Client: The target is an excisionase family DNA binding protein from Actinomycetaceae.

Target sequence: MTVKKPTTTDALNLSVKKFALMCDMSESTVRSLIDRGELRGIRIGTVVRIPVSEFKRLGLDSPTVREVA

Starting antibody Fv: VH: QVQLVQSGGEVKKPGASVKVSCKASGYSLLDDLLSWVRQAPGQGLEWMGWIDAEEDLINYEQKFQGRVTMTTDTSTGTAYMELRSLTSDDTAVYYCARISFIGDGDDDSRNFDVWGQGTTVTVSS VL: DIQLTQSPDSLAVSLGERATINCKSSQSLYFKLDKKNYLAWYQQKPGQPPKLLIYWASTRASGVPDRFSGSGSGTDFTLTISSLQAEDVAVYYCQQDRRYPKTFGGGTKVDIK

Computed backbone of the complex, before any changes:
């Protein structure tokens, strides 16, 4: 598995729940932001995913990929 | 039901490392964030960071960046926190704590809702 | 970093009397998008981990007795125990979730007079 570094083009995405937990927001707040177009949501079937690049775009502290051998 | 059970206390010399384990039961480590928080004798609580086992993501508090490594073993449901280059200032009780949503319905709050029992680490020469 | 300053450091209160604990934040904990104050209160008894009492400044966690209430907004917050019971002897901490790093107040020790 290739170790990924945080970048603005990272393709990693999160569930609404995980994004909310990491951002100190409720899930309903996150879903509302997506509905209003203030947060980018990617629809994959019946689920919505949020690109990790949204942390930087919104000026939030970004998580990083754990460096593991 | 939901429990976090930590490894036993340790006595270390300055310059050594310590690795504390935290076994989760009653839920999956994949479902929520797992955080580490420490408490020096007679002092308050200090957040060290969290790990997301699902995506293998971390957020370390800047003070510990470079000295701390947080890992998980999802096959055993166990999280680990390793702190390197110990000094007497690292003497504390170390807690693992789940970061999850609390409340009923649509507007749930994110909080440290389940805590381990704590692991005392004593660093003395 | 957001610093939380609790006062007093300790207090002694007679059984059945009111205990009041203050927490002041160096920055506002109010979040405009959801209109919440991201301040929680924890109780820690000797030899035990902390237990959540209050979140969003004033919302009681499930199973927490009615005698515990939280109030305040912005930078000034208060935890009140309306009628102190013997089992309420503990150290109480405020904690903010508004910004990383997550920080705690220095604690207030509550004893029975």
């Amino acid at each position: 598995m290739t170790v990924k570094k945080p970048t603005t083009t990272d393709a990693l995405n999160l569930s609404v729940k995980k994004f909310a937990l990491m951002c100190d927001m409720s899930e309903s707040t996150v879903r509302s932001l997506i509905d209003r177009g203030e947060l980018r949501g990617i629809r994959i079937g019946t689920v919505v995913r949020i690109p990790v690049s949204e942390f930087k775009r919104l000026g939030l502290d970004s998580p990083t990929v754990r460096e593991v051998a | 039901q939901v429990q976090l059970v930590q490894s036993g206390g340790e006595v270390k010399k300055p310059g050594a490392s310590v690795k504390v384990s935290c076994k989760a039961s009653g839920y999956s480590l994949l479902d929520d964030l797992l955080s580490w928080v420490r408490q020096a004798p007679g002092q308050g609580l200090e957040w060290m960071g969290w790990i997301d086992a699902e995506e293998d993501l971390i957020n370390y508090e800047q003070k510990f960046q470079g000295r701390v490594t947080m890992t998980t073993d999802t096959s055993t449901g166990t999280a680990y926190m390793e702190l390197r280059s110990l000094t007497s200032d690292d003497t504390a009780v170390y807690y693992c704590a789940r970061i999850s949503f609390i409340g009923d319905g649509d507007d749930d709050s994110r909080n440290f809702d389940v805590w381990g029992q704590g692991t005392t680490v004593t660093v003395s020469s | 970093d957001i610093q939380l300053t609790q006062s007093p450091d300790s207090l002694a209160v007679s059984l059945g009397e009111r205990a009041t604990i203050n927490c002041k934040s160096s920055q506002s904990l109010y979040f405009k998008l959801d209109k919440k104050n991201y301040l929680a209160w924890y109780q820690q008894k000797p030899g035990q981990p902390p237990k959540l009492l209050i979140y969003w400044a004033s919302t009681r966690a499930s199973g927490v007795p009615d005698r515990f209430s939280g109030s305040g907004s912005g930078t000034d917050f208060t935890l009140t125990i309306s009628s102190l019971q013997a089992e309420d002897v503990a150290v109480y901490y405020c904690q903010q979730d508004r910004r990383y790093p997550k920080t705690f107040g220095g604690g207030t020790k509550v004893d029975i007079k």

Consultant: Every structure and binding outcome here is a computed prediction, with nothing measured.

Client: Numbering sequentially along the heavy chain (HC) and light chain (LC), what does HC L33→F / HC S100→D do?

Consultant: Predicted affinity is much lower. HC L33 rests against target L21 and M22, while HC S100 grazes L21. The mutant cannot be placed reliably, so its contacts are unknown. Bulk or charge beside this hydrophobic patch could be responsible.

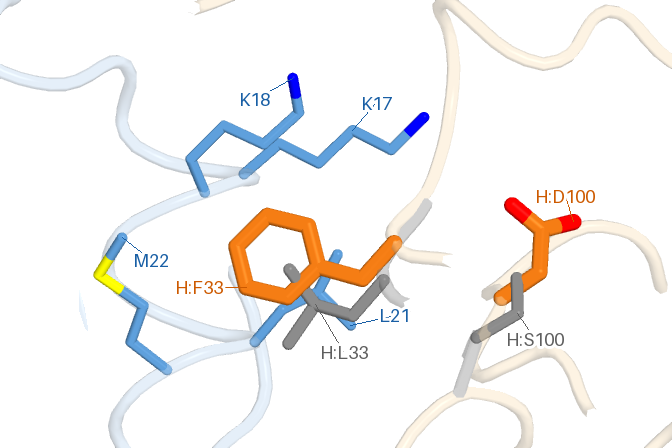
HC L33→F / HC S100→D near target K17, K18, L21 and M22, with old side chains gray, new ones orange and target residues blue. Each close-up shows one of several predicted models, with close polar atoms joined by dashes; the discussion ignores those that don't recur across predictions.

Client: What about LC R98→H?

Consultant: It is predicted to weaken binding greatly. LC R98, in CDR-L3, only brushes target D24, and the mutant has no dependable bound model. That faint contact doesn't explain so large a loss.

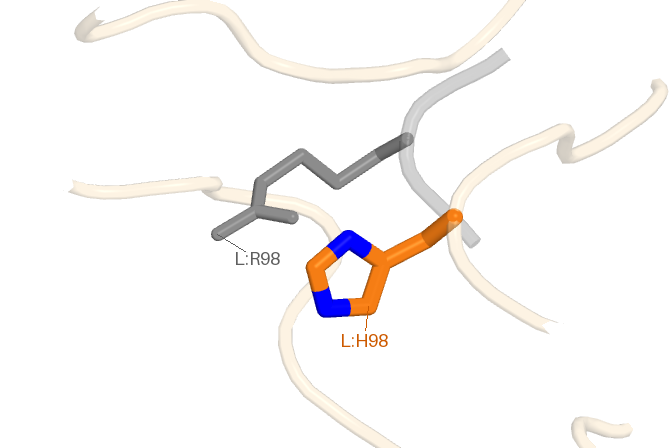
LC R98→H, with no target residue near enough to show.

Client: And HC L33→F / LC D97→G?

Consultant: Predicted affinity is far lower. Originally HC L33 meets target L21 and M22, and LC D97 lies against the similarly charged target D24. The new arrangement is uncertain. The recurring phenylalanine is a suspect, though glycine might also loosen CDR-L3.

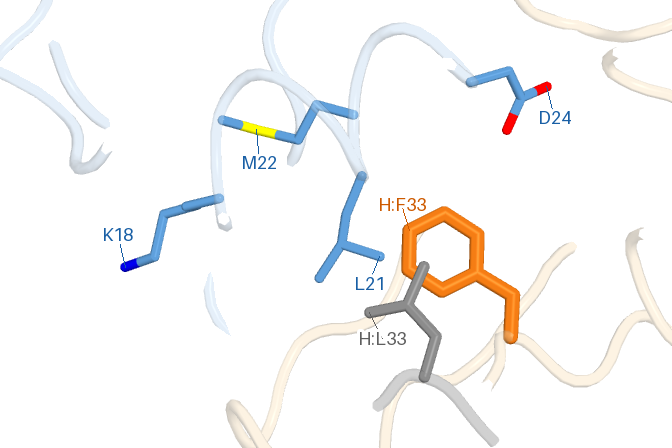
HC L33→F near target K18, L21, M22 and D24.

Client: How does HC L57→A fare?

Consultant: This edit is predicted to weaken binding sharply. The CDR-H2 leucine nestles among target loop residues L12, P63 and V65. No trustworthy complex emerges with alanine, which is probably too short to cover that nonpolar surface. The starting design remains the running best.

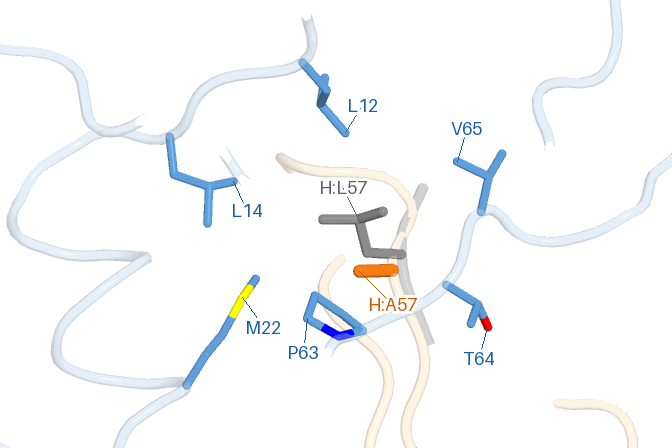
HC L57→A, overlaid on the earlier design's pose, near target L12, P63 and V65.

Client: What happens with LC D34→E?

Consultant: Predicted affinity is higher, and this becomes the running best. The CDR-L1 aspartate scarcely reaches target T29. Glutamate lies against target M25, S26 and T29, hydrogen bonding to both hydroxyls and the S26 backbone. Its extra methylene seems to bring the carboxylate within reach, outweighing a lost contact between LC L33 and target L33.

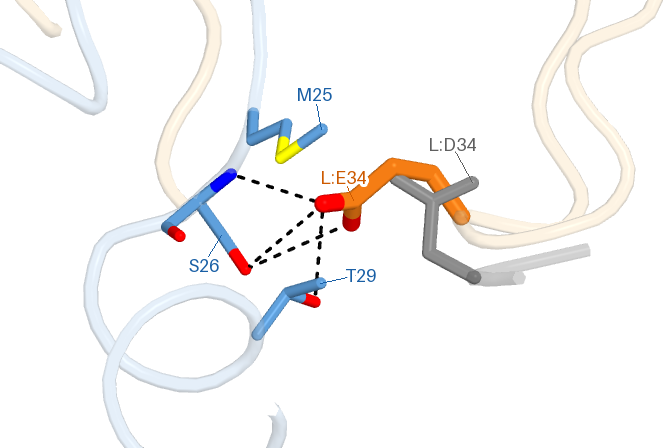
LC D34→E near target M25, S26 and T29.

Client: And HC E55→Y on top of that?

Consultant: It is predicted to strengthen binding and is carried forward. The CDR-H2 glutamate touches target L14 and forms a salt bridge with target R49. Tyrosine gives up the bridge, keeps L14, leans on target K18 and hydrogen bonds to the target S15 backbone. HC L57 also gains target M22, and LC L33 regains target L33. A ring offering both nonpolar surface and a hydroxyl apparently suits this spot better than a charge.

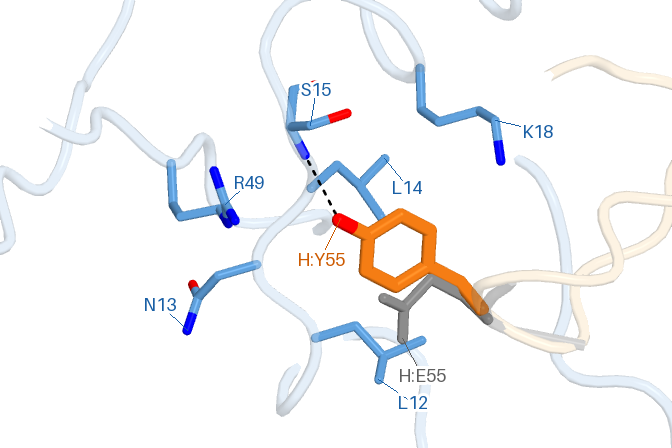
HC E55→Y near target L14, S15, K18 and R49.

Client: What does HC D32→W do?

Consultant: Predicted affinity is about the same, so the edit is not kept. A salt bridge from CDR-H1 to target K17 gives way to ring contacts with target K17 and L21. The added burial may roughly repay the lost charge pair.

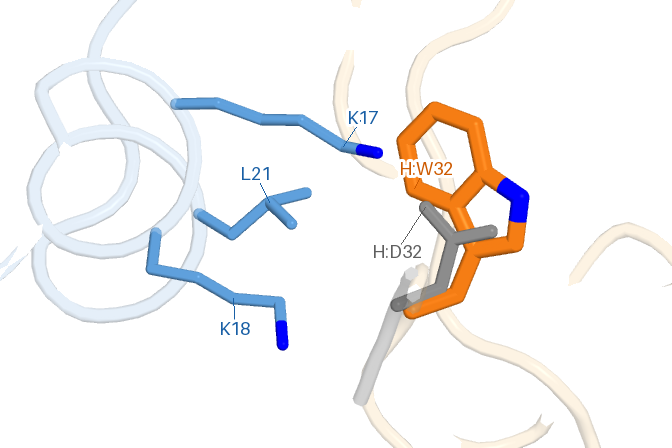
HC D32→W near target K17, K18 and L21.

Client: And next door, HC D31→E?

Consultant: Predicted binding is essentially unchanged, and aspartate stays. Both residues hydrogen bond to target K17 through their own backbone, so a longer side chain presumably adds little.

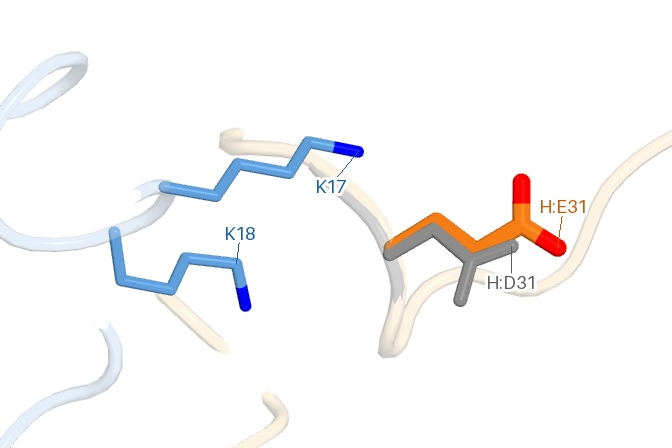
HC D31→E near target K17 and K18.

Client: How about HC I99→N?

Consultant: Predicted affinity holds level, and the running best stands. Either CDR-H3 residue only skims target L21. HC R110 shifts, exchanging its salt bridge to target D24 and hydrogen bond to the L21 backbone for contact with target M25 and bonds to the D24 and M25 backbones. The trade appears even.

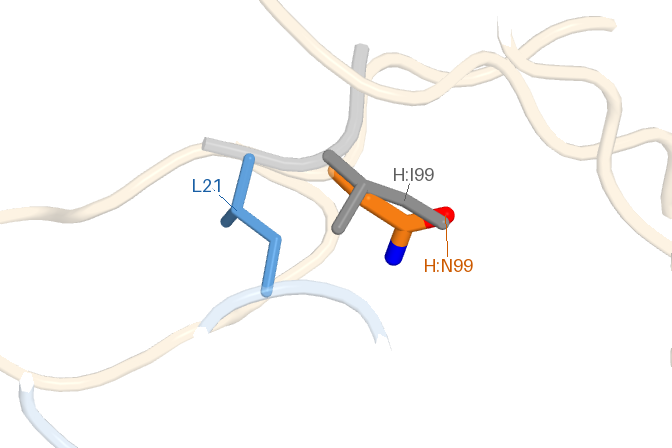
HC I99→N near target L21.

Client: What comes of HC L33→Y?

Consultant: It is predicted to weaken binding severely, so leucine stays. Tyrosine retains target L21 and M22 and adds contact with target K18, including a hydrogen bond to its backbone. However, HC F101 loses target E27, and LC L33 loses target L33. Given the phenylalanine mutants too, I infer that an aromatic ring is too bulky against this helix and disturbs the wider fit.

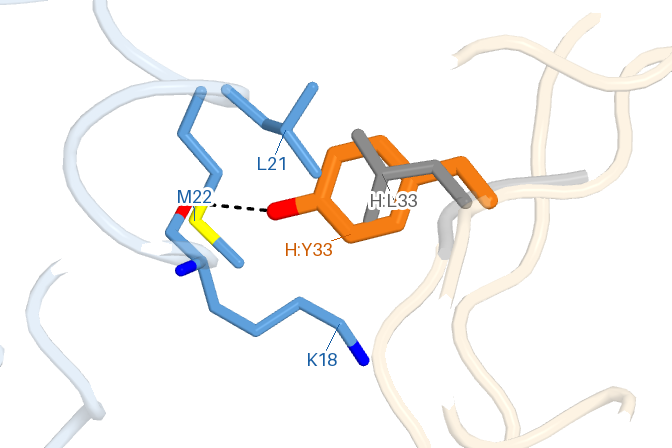
HC L33→Y near target K18, L21 and M22.

Client: And LC D97→T?

Consultant: There is no appreciable change in predicted affinity, and the edit is dropped. Threonine removes the negative charge beside target D24 and hardly touches that residue. HC R110 again swaps its salt bridge for bonds to the target D24 and M25 backbones. Relieving the repulsion seems insufficient by itself.

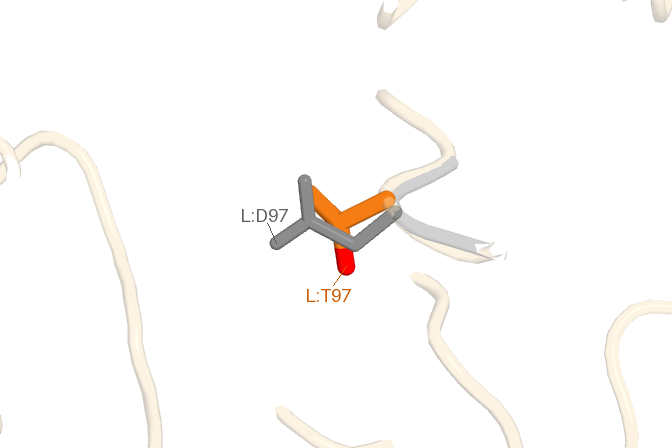
LC D97→T, with no target residue within drawing range.

Client: What about HC I58→Y / LC D97→N?

Consultant: Predicted affinity is higher, and both edits join the running best. Like isoleucine, HC Y58 makes a backbone-to-backbone hydrogen bond with target T64 and lies against T64 and R66. LC N97 removes the like charge near target D24, making little contact.

Elsewhere, HC L57 gains target L14, and the HC M70 backbone bonds to target R66 as HC T71 loses touch with it. HC R110 gives up its salt bridge and target L21 bond for a bond to the D24 backbone. These adjustments may explain the gain, but neither edit can be credited alone.

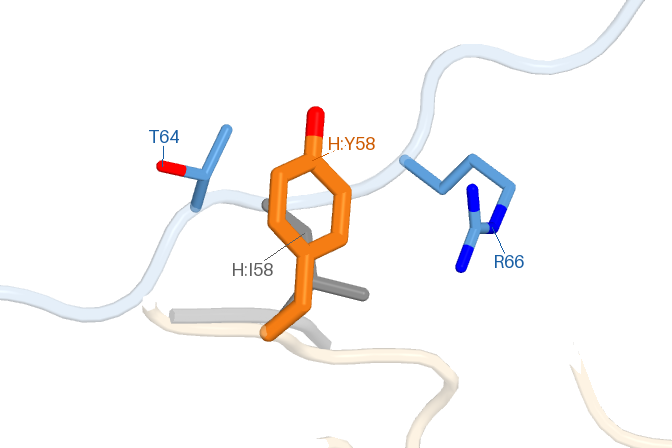
HC I58→Y near target T64 and R66.

Client: How does HC Y58→E / LC F31→I compare?

Consultant: Predicted affinity is much lower, and the mutant is set aside. HC E58 keeps tyrosine's contacts with target T64 and R66, but HC M70 loses its bond to R66. LC F31 rests on target M25, whereas isoleucine finds no lasting contact. LC L33 and LC E34 also lose M25, although HC R110 regains its salt bridge. CDR-L1 may be loosening its hold, but either edit could contribute.

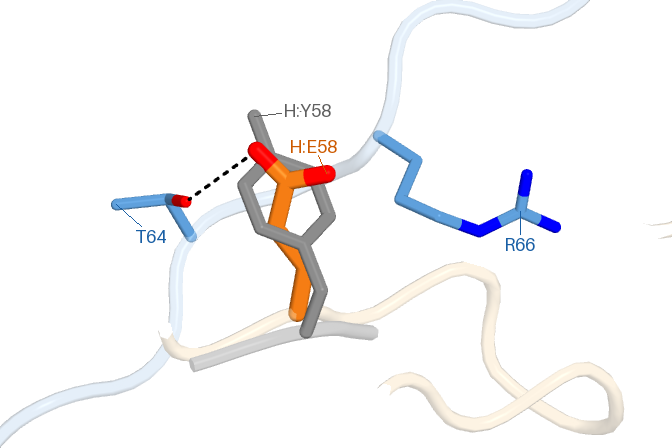
HC Y58→E near target T64 and R66.

Client: And HC Y58→T / HC R110→K?

Consultant: The pair is predicted to weaken binding and is not kept. Threonine preserves the backbone pairing with target T64 and adds a hydrogen bond there, but loses tyrosine's packing against T64 and R66. Lysine forms a salt bridge with target D24 and bonds to the target L21 backbone, giving up arginine's contact with target M25 and bonds to the D24 and M25 backbones.

HC L57 also loses target L14, HC M70 loses target R66, and HC D108 approaches the similarly charged target E27. Poorer packing and repulsion are plausible causes, with each edit's share unresolved.

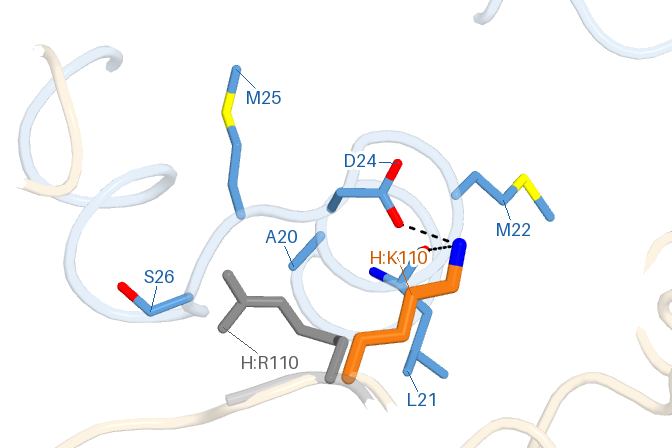
HC R110→K near target L21, D24 and M25.

Client: What does LC F31→Y give?

Consultant: Predicted affinity is much the same, so phenylalanine stays. Its packing against target M25 gives way to glancing contacts with target D24 and M25. That packing alone therefore seems dispensable, and is unlikely to explain the large loss in the mutant carrying LC I31.

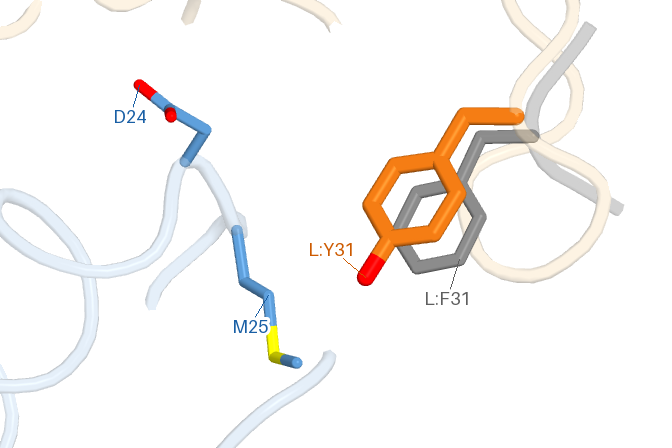
LC F31→Y near target D24 and M25.

Client: And HC L30→Q?

Consultant: It is predicted to neither strengthen nor weaken binding appreciably, and leucine is retained. This CDR-H1 position hydrogen bonds to target K18 through its backbone in both designs, which probably explains the tolerance.

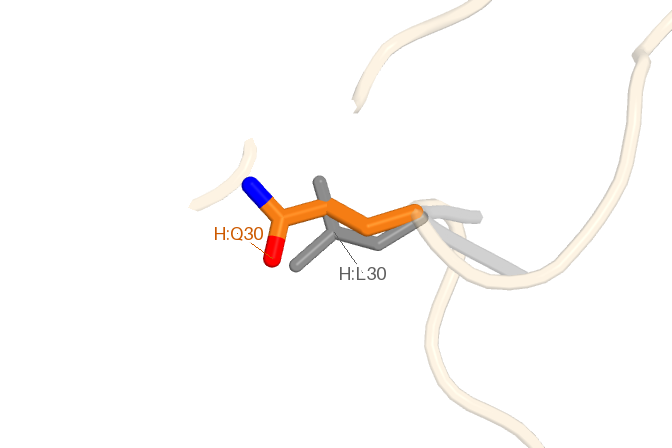
HC L30→Q, with no target residue close enough to appear.

Client: Which design is best overall?

Consultant: The one carrying HC E55→Y / HC I58→Y / LC D34→E / LC D97→N. Its predicted affinity is much higher than the starting design's, and its interface is modelled with confidence.

Final design: VH: QVQLVQSGGEVKKPGASVKVSCKASGYSLLDDLLSWVRQAPGQGLEWMGWIDAEYDLYNYEQKFQGRVTMTTDTSTGTAYMELRSLTSDDTAVYYCARISFIGDGDDDSRNFDVWGQGTTVTVSS VL: DIQLTQSPDSLAVSLGERATINCKSSQSLYFKLEKKNYLAWYQQKPGQPPKLLIYWASTRASGVPDRFSGSGSGTDFTLTISSLQAEDVAVYYCQQNRRYPKTFGGGTKVDIK

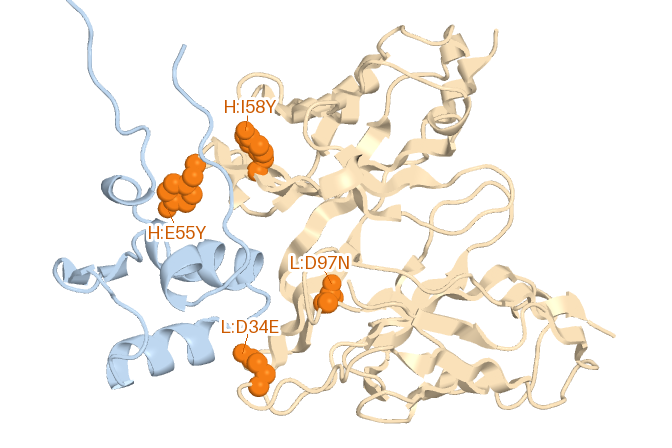
The whole final complex, with the target pale blue, the binder pale orange and side chains that differ from the start as orange spheres.

Client: So what does this target want from a binder?

Consultant: The predictions favor leucine at HC 33 against target L21 and M22, and leucine at HC 57 among target L12, L14, P63 and V65. They prefer tyrosine at HC 55 beside target L14 and K18, and glutamate at LC 34, long enough to reach target S26 and T29. Tyrosine at HC 58 and asparagine at LC 97 are favored as a pair. Keeping arginine at HC 110 and an aromatic at LC 31 looks prudent, though that rests on combined edits.

In the model, HC D52 and HC E54 pair with target K18, and LC K102 with target D24, but none is varied here. HC 30, 31, 32 and 99 tolerate the replacements tried.

The predictions argue against an aromatic at HC 33, alanine at HC 57 and histidine at LC 98. Overall, they seem to favor side chains of fitting size and reach over simply adding contacts or preserving every salt bridge.